The starting design is a nanobody of 124 residues, modeled against an amidohydrolase from Stutzerimonas nitrititolerans, or possibly one domain of that enzyme.

Target sequence: METVNYDLVLADMYRIEGGLLCGSHAEIAIMDGEVEVDRIHRRGKLWESSYCIPYQGKPGLTAVLLSGKCQVRFGVAGAAHHG

Starting nanobody: QVQLQESGGGLVQAGESLRLSCAASGGTFSINVMGWFRQAPGKEREFVASINWSGGNTYAMDFVKGRFTISRDNSKNTLYLQMNSLKPEDTAVYYCAASFSGTLTVIESMYDYWGQGTQVTVSS

Modelled complex:
Amino acid sequence: METVNYDLVLADMYRIEGGLLCGSHAEIAIMDGEVEVDRIHRRGKLWESSYCIPYQGKPGLTAVLLSGKCQVRFGVAGAAHHG
Amino acid sequence: QVQLQESGGGLVQAGESLRLSCAASGGTFSINVMGWFRQAPGKEREFVASINWSGGNTYAMDFVKGRFTISRDNSKNTLYLQMNSLKPEDTAVYYCAASFSGTLTVIESMYDYWGQGTQVTVSS
């Protein structure tokens, strides 16, 4: 079984409540076509910053942000995620 | 500034099809994700489907899977929603939305630009 290394990059995970910078969360579905094959939950406070989570799985996976407030990128590790 | 204009709504009978269009224009901003939302009378606006620019992958809610297909024509900066096997519960104002998000999202607040909406009415 061939596996691929992905980078799941989370950025700008925050909310503004009553003028105060608060943390947020991200609930992310990992999809193989139209089938959800995994679900990732993270909580934190990322202001003008990002965090990369390594993820290993089969080729052709994509990501969908289902809840929370967060910028998300998901792609094969070492690809354009630097740019 | 990005502007979005929906068209293609109307009155149809249950079981019929409609194709909605959303033309995107203006601005120098890079749109990475586009989607469709809908709002039925007396209900909150809800996510229907989205598509990203790279890879062309899509995500749709279970209540429309197999019936609605989201697509786009990059050469025309136009988003489509093909709605088949329409039901009375699909009656709603349908909104086109665009996002700078790097991945697909169902979350309304992550969409930066919105159209005015187009009415779809499905009679029984």

Numbering runs sequentially along each chain, without an antibody scheme. The nanobody lays its CDR3 along a target strand, making hydrogen bonds to the backbone of A63 and L65 and to nearby V72. Its L104, V106, I107 and M110 rest on target side chains from V64 to S67 and on Q71. From CDR2, N57 meets target T62, and Y59 covers target M31, V64 and L66. Nothing here is measured; every structure and effect is predicted.

## Mutant 1: position 109

The replacement is S to E at position 109, in CDR3, where serine only grazes target K69. When it is modeled, the complex is stabilized. E109 makes no lasting contact, although binder M110 now reaches K69. A negative charge near that lysine may help from a distance. E109 enters the working design.

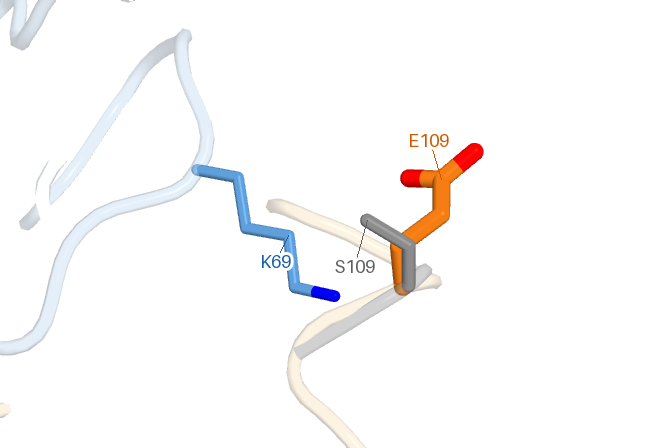
S to E at position 109 beside target K69, with the old side chain gray, the new one orange and target residues blue. Each close-up shows one of several predicted models, with close polar atoms joined by dashes; the text follows the consensus of the predictions, so the two can differ.

## Mutant 2: position 59

Next is Y to W at position 59, whose ring covers target M31, V64 and L66. The predicted binding verdict is strongly unfavorable. The mutant has no reliable placement on the target, perhaps because the larger double ring does not fit this nonpolar patch. Y59 stays.

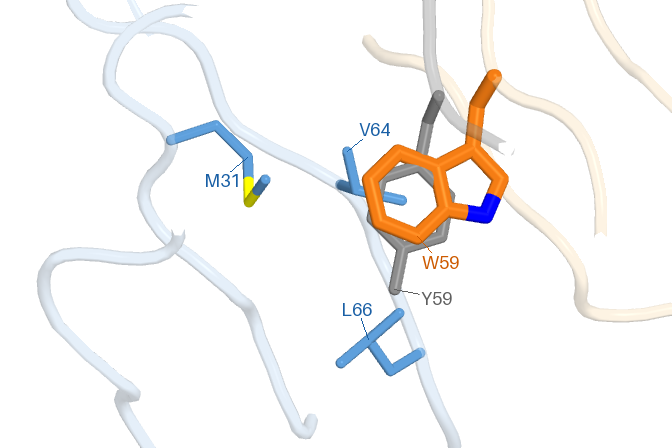
Y to W at position 59, with target M31, V64 and L66.

## Mutant 3: position 110

We try M to N at position 110, where methionine lies against target K69, C70 and Q71. The result is a large loss of predicted affinity, and the binding pose becomes uncertain. A short polar amide probably cannot cover this surface as a long, flexible, nonpolar chain does. M110 is kept.

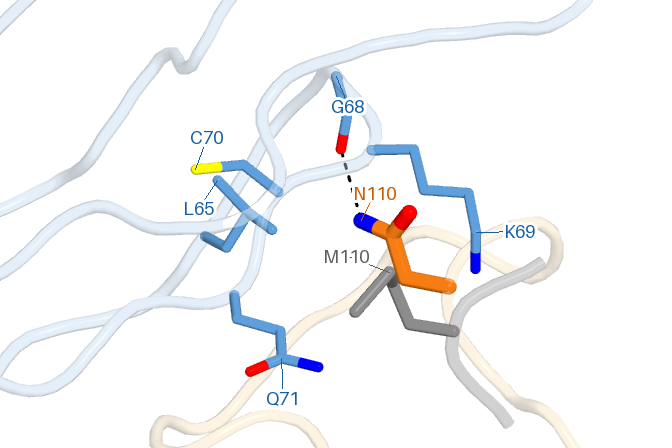
M to N at position 110, with target K69, C70 and Q71.

## Mutant 4: positions 103 and 104

This mutant combines T to V at position 103 with L to I at position 104. T103 hydrogen-bonds to the backbone of target A63 and touches V72; L104 rests on V64 and pairs with the L65 backbone. In predicted binding, the mutant has the advantage over the working design.

V103 gives up the A63 bond but contacts A63, V72 and R73 and pairs with the V72 backbone. I104 keeps the leucine's contacts, and binder N57 regains its touch on target T62. Both new residues are nonpolar and beta-branched, which plausibly suits an extended strand, though their shares cannot be separated. Both are carried forward.

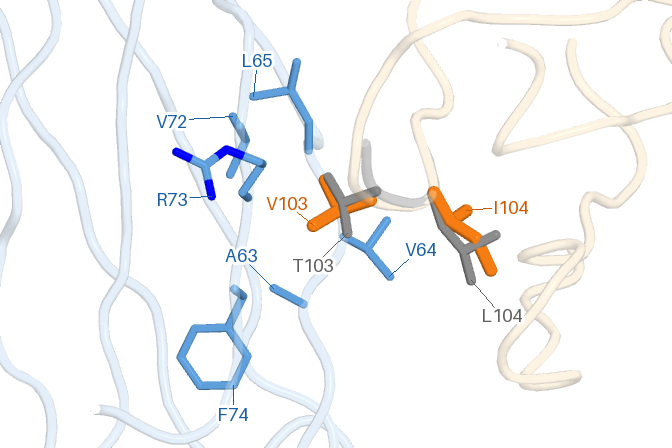
T to V at position 103 and L to I at position 104, with target A63, V64, L65, V72 and R73.

## Mutant 5: positions 59 and 107

Here Y to F at position 59 accompanies I to F at position 107. Y59 currently touches target M31 and V64, and I107 touches L65, L66 and S67. Predicted binding comes out far weaker than for the working design, with no dependable pose. The lost hydroxyl at 59 or the added bulk at 107 could be responsible. Neither is adopted.

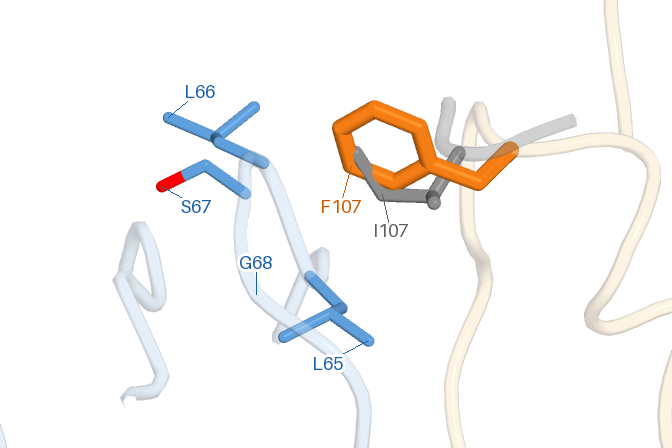
I to F at position 107, with target L65, L66 and S67.

## Mutant 6: positions 106 and 110

The replacements are V to W at position 106 and M to I at position 110. V106 pairs with the backbone of target L65 and touches L66, while M110 spans K69 to Q71. When the pair is modeled, the complex is greatly destabilized and its arrangement is uncertain. Tryptophan may crowd the paired strands, or isoleucine may lack methionine's reach. The working design stands.

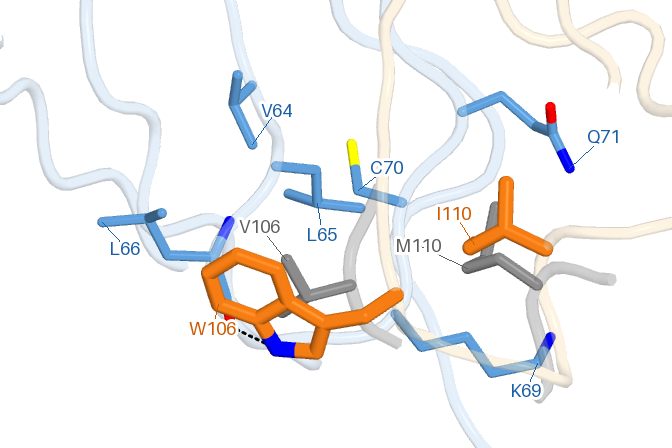
V to W at position 106 and M to I at position 110, with target L65, L66, K69, C70 and Q71.

## Mutant 7: position 57

We return to CDR2 with N to V at position 57, which leans on target T62. For predicted binding, the verdict is strongly unfavorable, and the nanobody finds no convincing position. So small a contact does not explain so large an effect; a branched side chain may disturb the loop's shape. N57 remains.

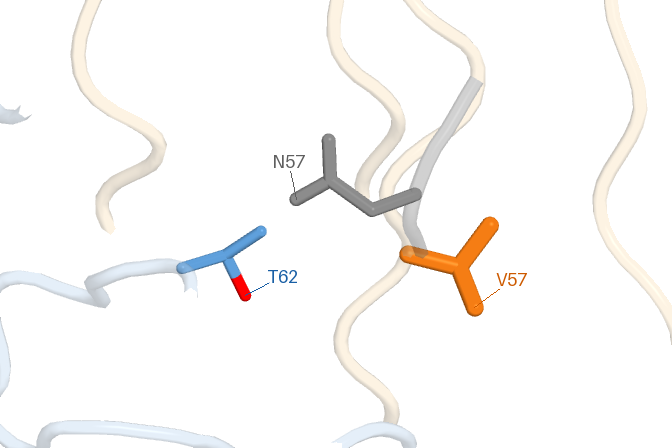
N to V at position 57 beside target T62, with the mutant laid onto the earlier design's pose.

## Mutant 8: positions 107 and 110

Now I to V at position 107 joins M to G at position 110. The old residues touch target L65 to S67 and K69 to Q71, respectively. This mutant loses predicted affinity. V107 touches only S67, and G110 makes no lasting contact. Removing so much nonpolar surface is a likely cause, and the pair is dropped.

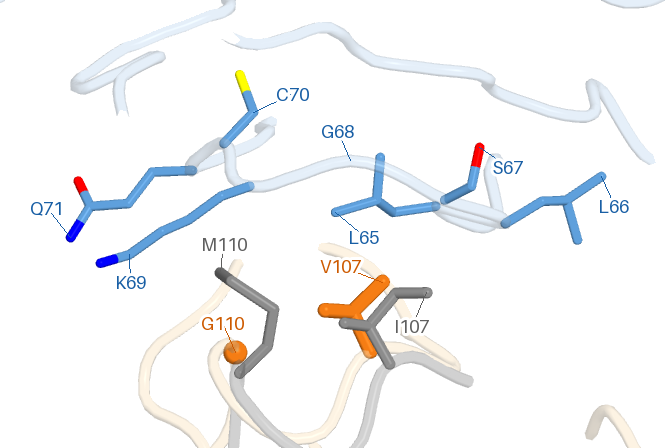
I to V at position 107 and M to G at position 110, with target L65 to Q71.

## Mutant 9: position 59

Y to F at position 59 is tested alone, at the ring that touches target M31 and V64. Against the working design, predicted binding is roughly a tie. F59 contacts M31, V64 and L66, so the hydroxyl appears dispensable. This points to F107 as the likely trouble in mutant 5. Y59 is retained.

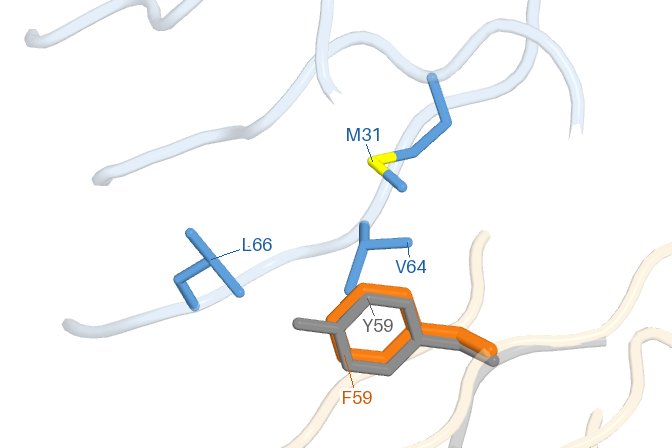
Y to F at position 59, with target M31, V64 and L66.

## Mutant 10: position 107

I to V at position 107 shortens a side chain that touches target L65, L66 and S67. With this replacement, predicted binding comes out far stronger. V107 keeps L65 and S67, and binder E109 now forms a salt bridge with target R15. Losing one carbon may let the loop settle into a better position. The loss in mutant 8 therefore seems to come from G110. V107 joins the working design.

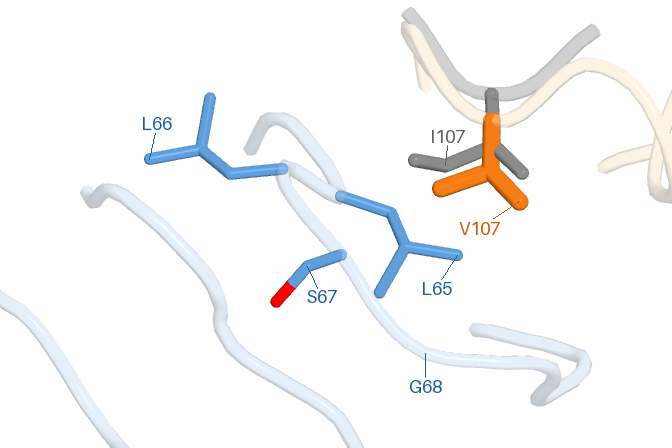
I to V at position 107, with target L65, L66 and S67.

## Mutant 11: position 110

Consider M to E at position 110, again replacing the contact with target K69, C70 and Q71. In the model, the complex is destabilized. E110 forms a salt bridge with K69, hydrogen-bonds to the C70 backbone and touches L65, but binder T105 loses its bond to the L65 backbone. The new polar contacts apparently do not repay that loss and the cost of shedding water from a charge. M110 stays.

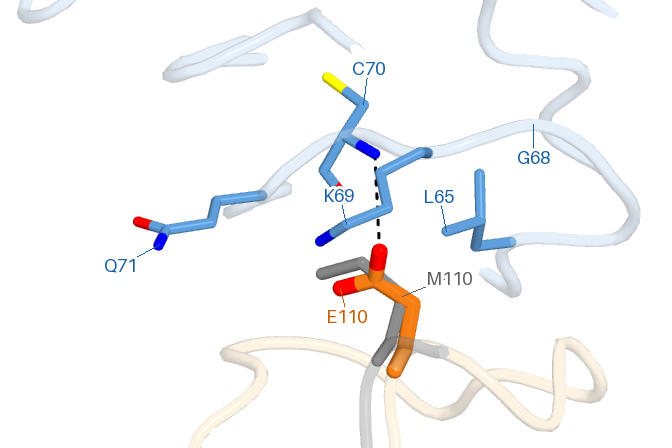
M to E at position 110, with target L65, K69, C70 and Q71.

## Mutant 12: positions 57 and 109

This mutant pairs N to G at position 57 with E to D at position 109. N57 touches target T62; E109 bridges to R15 and lies against K69. The computed binding verdict is unfavorable. G57 lets go of T62, and the shorter D109 keeps the salt bridge but loses K69. Either loss could matter, and neither replacement is kept.

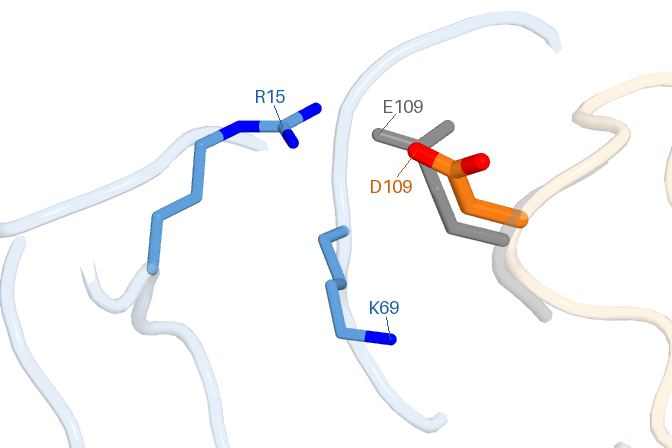
E to D at position 109, with target R15 and K69.

## Mutant 13: position 107

The replacement is V to Y at position 107, which sits against target L65 and S67. Predicted affinity falls sharply, and no trustworthy pose emerges. Together with the phenylalanine and valine results, this suggests a site too tight for a ring. V107 remains.

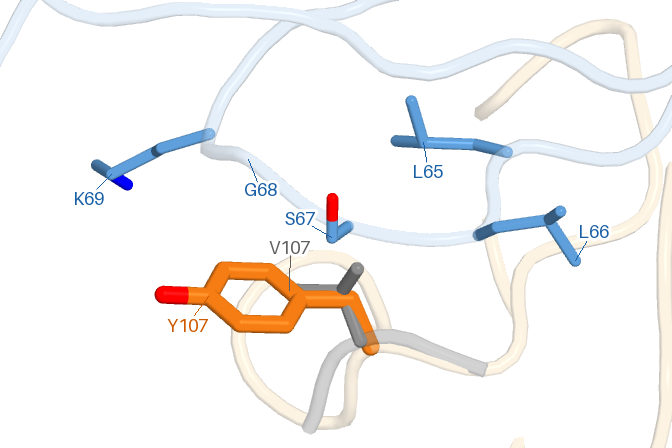
V to Y at position 107, with target L65, L66 and S67.

## Mutant 14: positions 59 and 101

We combine Y to L at position 59 with S to T at position 101. Y59 covers target M31, V64 and L66, while S101 only brushes Q71 and V72. The working design has a large advantage in predicted binding. L59 reaches only V64, and T101 is as marginal as the serine. The lost ring coverage is a plausible cause, though it is not tested alone. Both are dropped.

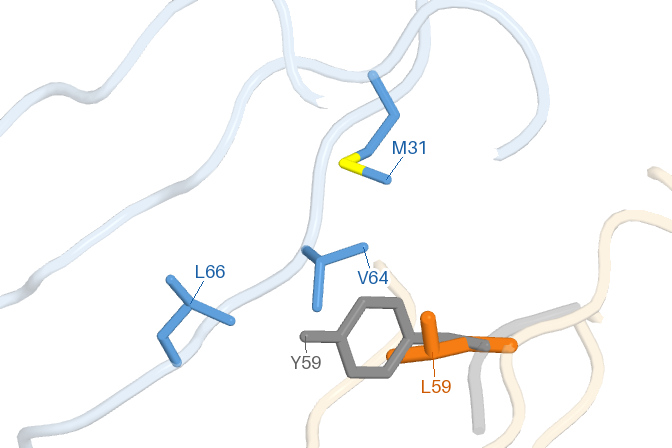
Y to L at position 59, with target M31, V64 and L66.

## Mutant 15: positions 57 and 59

N to Q at position 57 comes with Y to V at position 59, altering the contacts with target T62 and with M31, V64 and L66. Binding is predicted to be weaker. Q57 touches T62 and adds a hydrogen bond to it, and binder V107 picks up L66, but V59 scarcely reaches V64. The gains may partly offset the missing ring. The working design is unchanged.

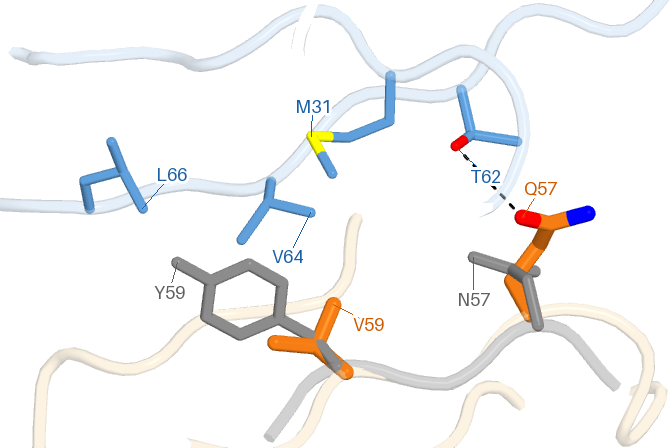
N to Q at position 57 and Y to V at position 59, with target M31, T62, V64 and L66.

## Mutant 16: position 101

Next is S to Q at position 101, where serine makes only glancing contact with target Q71 and V72. When this is modeled, the complex is stabilized. Q101 hydrogen-bonds to the backbone of C70 and V72 and lies against Q71, which binder M110 releases. Glutamine's length probably brings its amide to backbone groups that serine and threonine cannot reach. Q101 is carried forward.

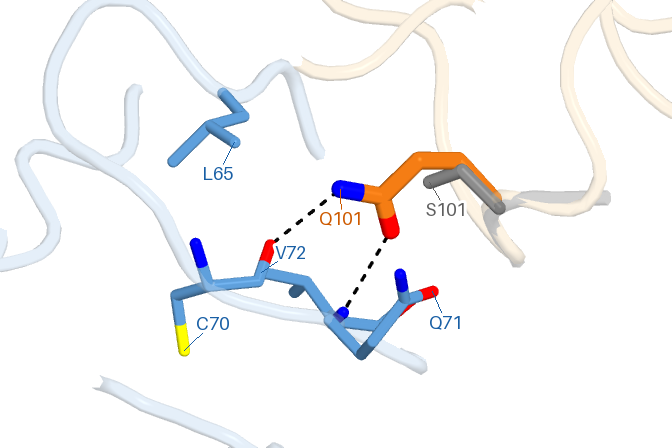
S to Q at position 101, with target C70, Q71 and V72.

## Mutant 17: position 108

E to A at position 108 changes a CDR3 residue with no lasting target contact. The predicted binding verdict is neutral. Alanine makes no steady contact either, so this charge seems to contribute little. E108 stays.

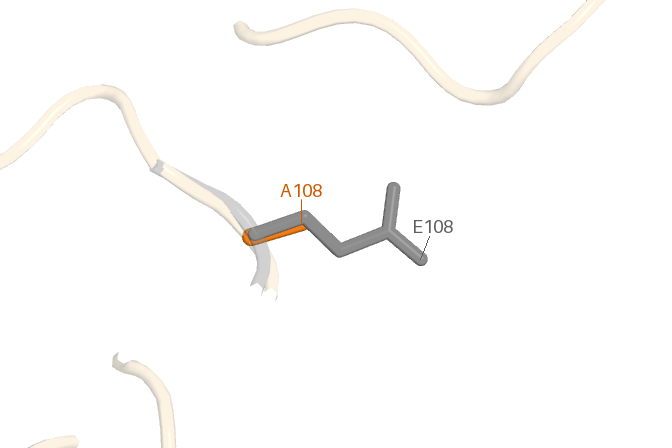
E to A at position 108, with no target residue close enough to draw.

## Mutant 18: position 29

F to S at position 29 changes a CDR1 residue that does not engage the target. Predicted affinity is about level with the working design. Serine also stays out of contact, which likely explains why losing a ring matters so little here. F29 is kept.

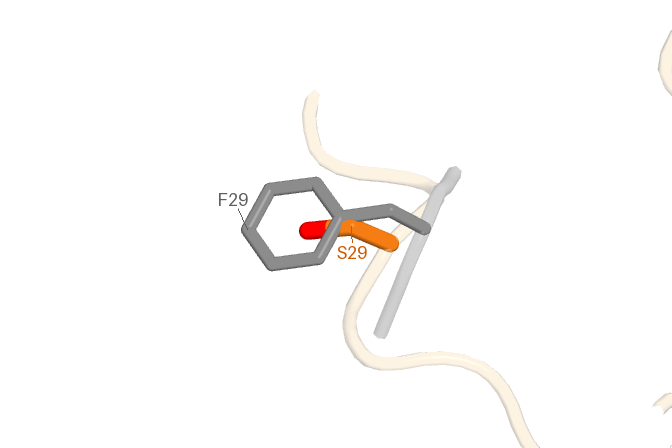
F to S at position 29, with no target residue close enough to draw.

## Mutant 19: positions 57 and 107

Here N to D at position 57 accompanies V to A at position 107. N57 touches target T62, and V107 touches L65 and S67. In predicted binding, the advantage goes to the working design. D57 only skims T62, and A107 keeps S67 but loses L65. Alanine may be too small, or the new charge may be unwelcome. Neither is adopted.

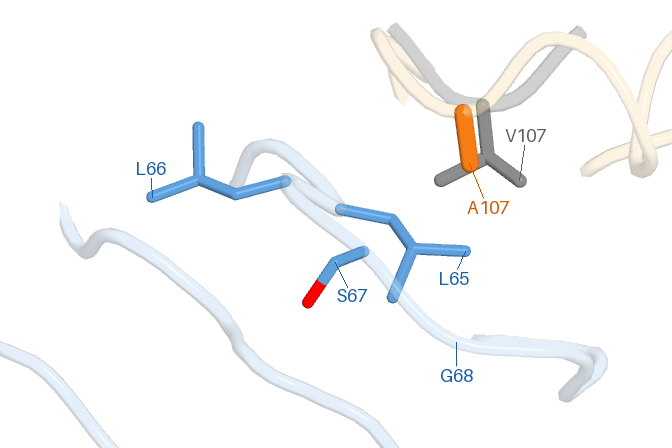
V to A at position 107, with target L65, L66 and S67.

## What the target wants

The best design is the one from mutant 16, predicted with a confident interface to bind far better than the start. It carries Q101, V103, I104, V107 and E109.

Final nanobody: QVQLQESGGGLVQAGESLRLSCAASGGTFSINVMGWFRQAPGKEREFVASINWSGGNTYAMDFVKGRFTISRDNSKNTLYLQMNSLKPEDTAVYYCAASFQGVITVVEEMYDYWGQGTQVTVSS

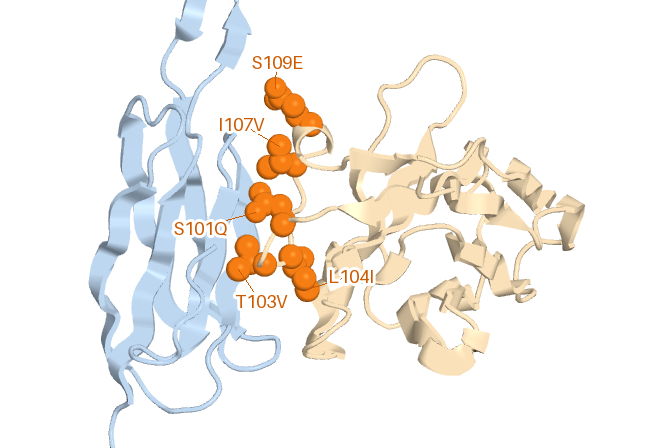
The whole final complex, with the target pale blue, the binder pale orange and side chains that differ from the start as orange spheres.

The predictions favor a CDR3 that pairs with exposed target backbone: G102 bonds to V72, and I104, T105 and V106 bond to L65. Compact, branched nonpolar side chains suit this stretch, with V103 against target A63 and V72 to F74, I104 on V64, V106 on L66, and V107 on L65 and S67. Around it, they favor a glutamine at 101 that reaches the target backbone, a glutamate at 109 near target R15 and K69, and a methionine at 110 against K69 and C70. In CDR2, position 59 prefers a single aromatic ring, tyrosine or phenylalanine, over target M31 and V64, and no mutant replacing N57 improves on it.

The predictions argue against rings at 107, tryptophan at 59, valine at 57, and polar residues or glycine at 110. Tryptophan at 106, alanine at 107 and smaller side chains at 59 are also suspect, though each is seen only in a pair. Positions 29 and 108 appear tolerant. A new salt bridge or hydrogen bond is not enough in itself, and seems most useful when the strand pairing and nonpolar coverage survive.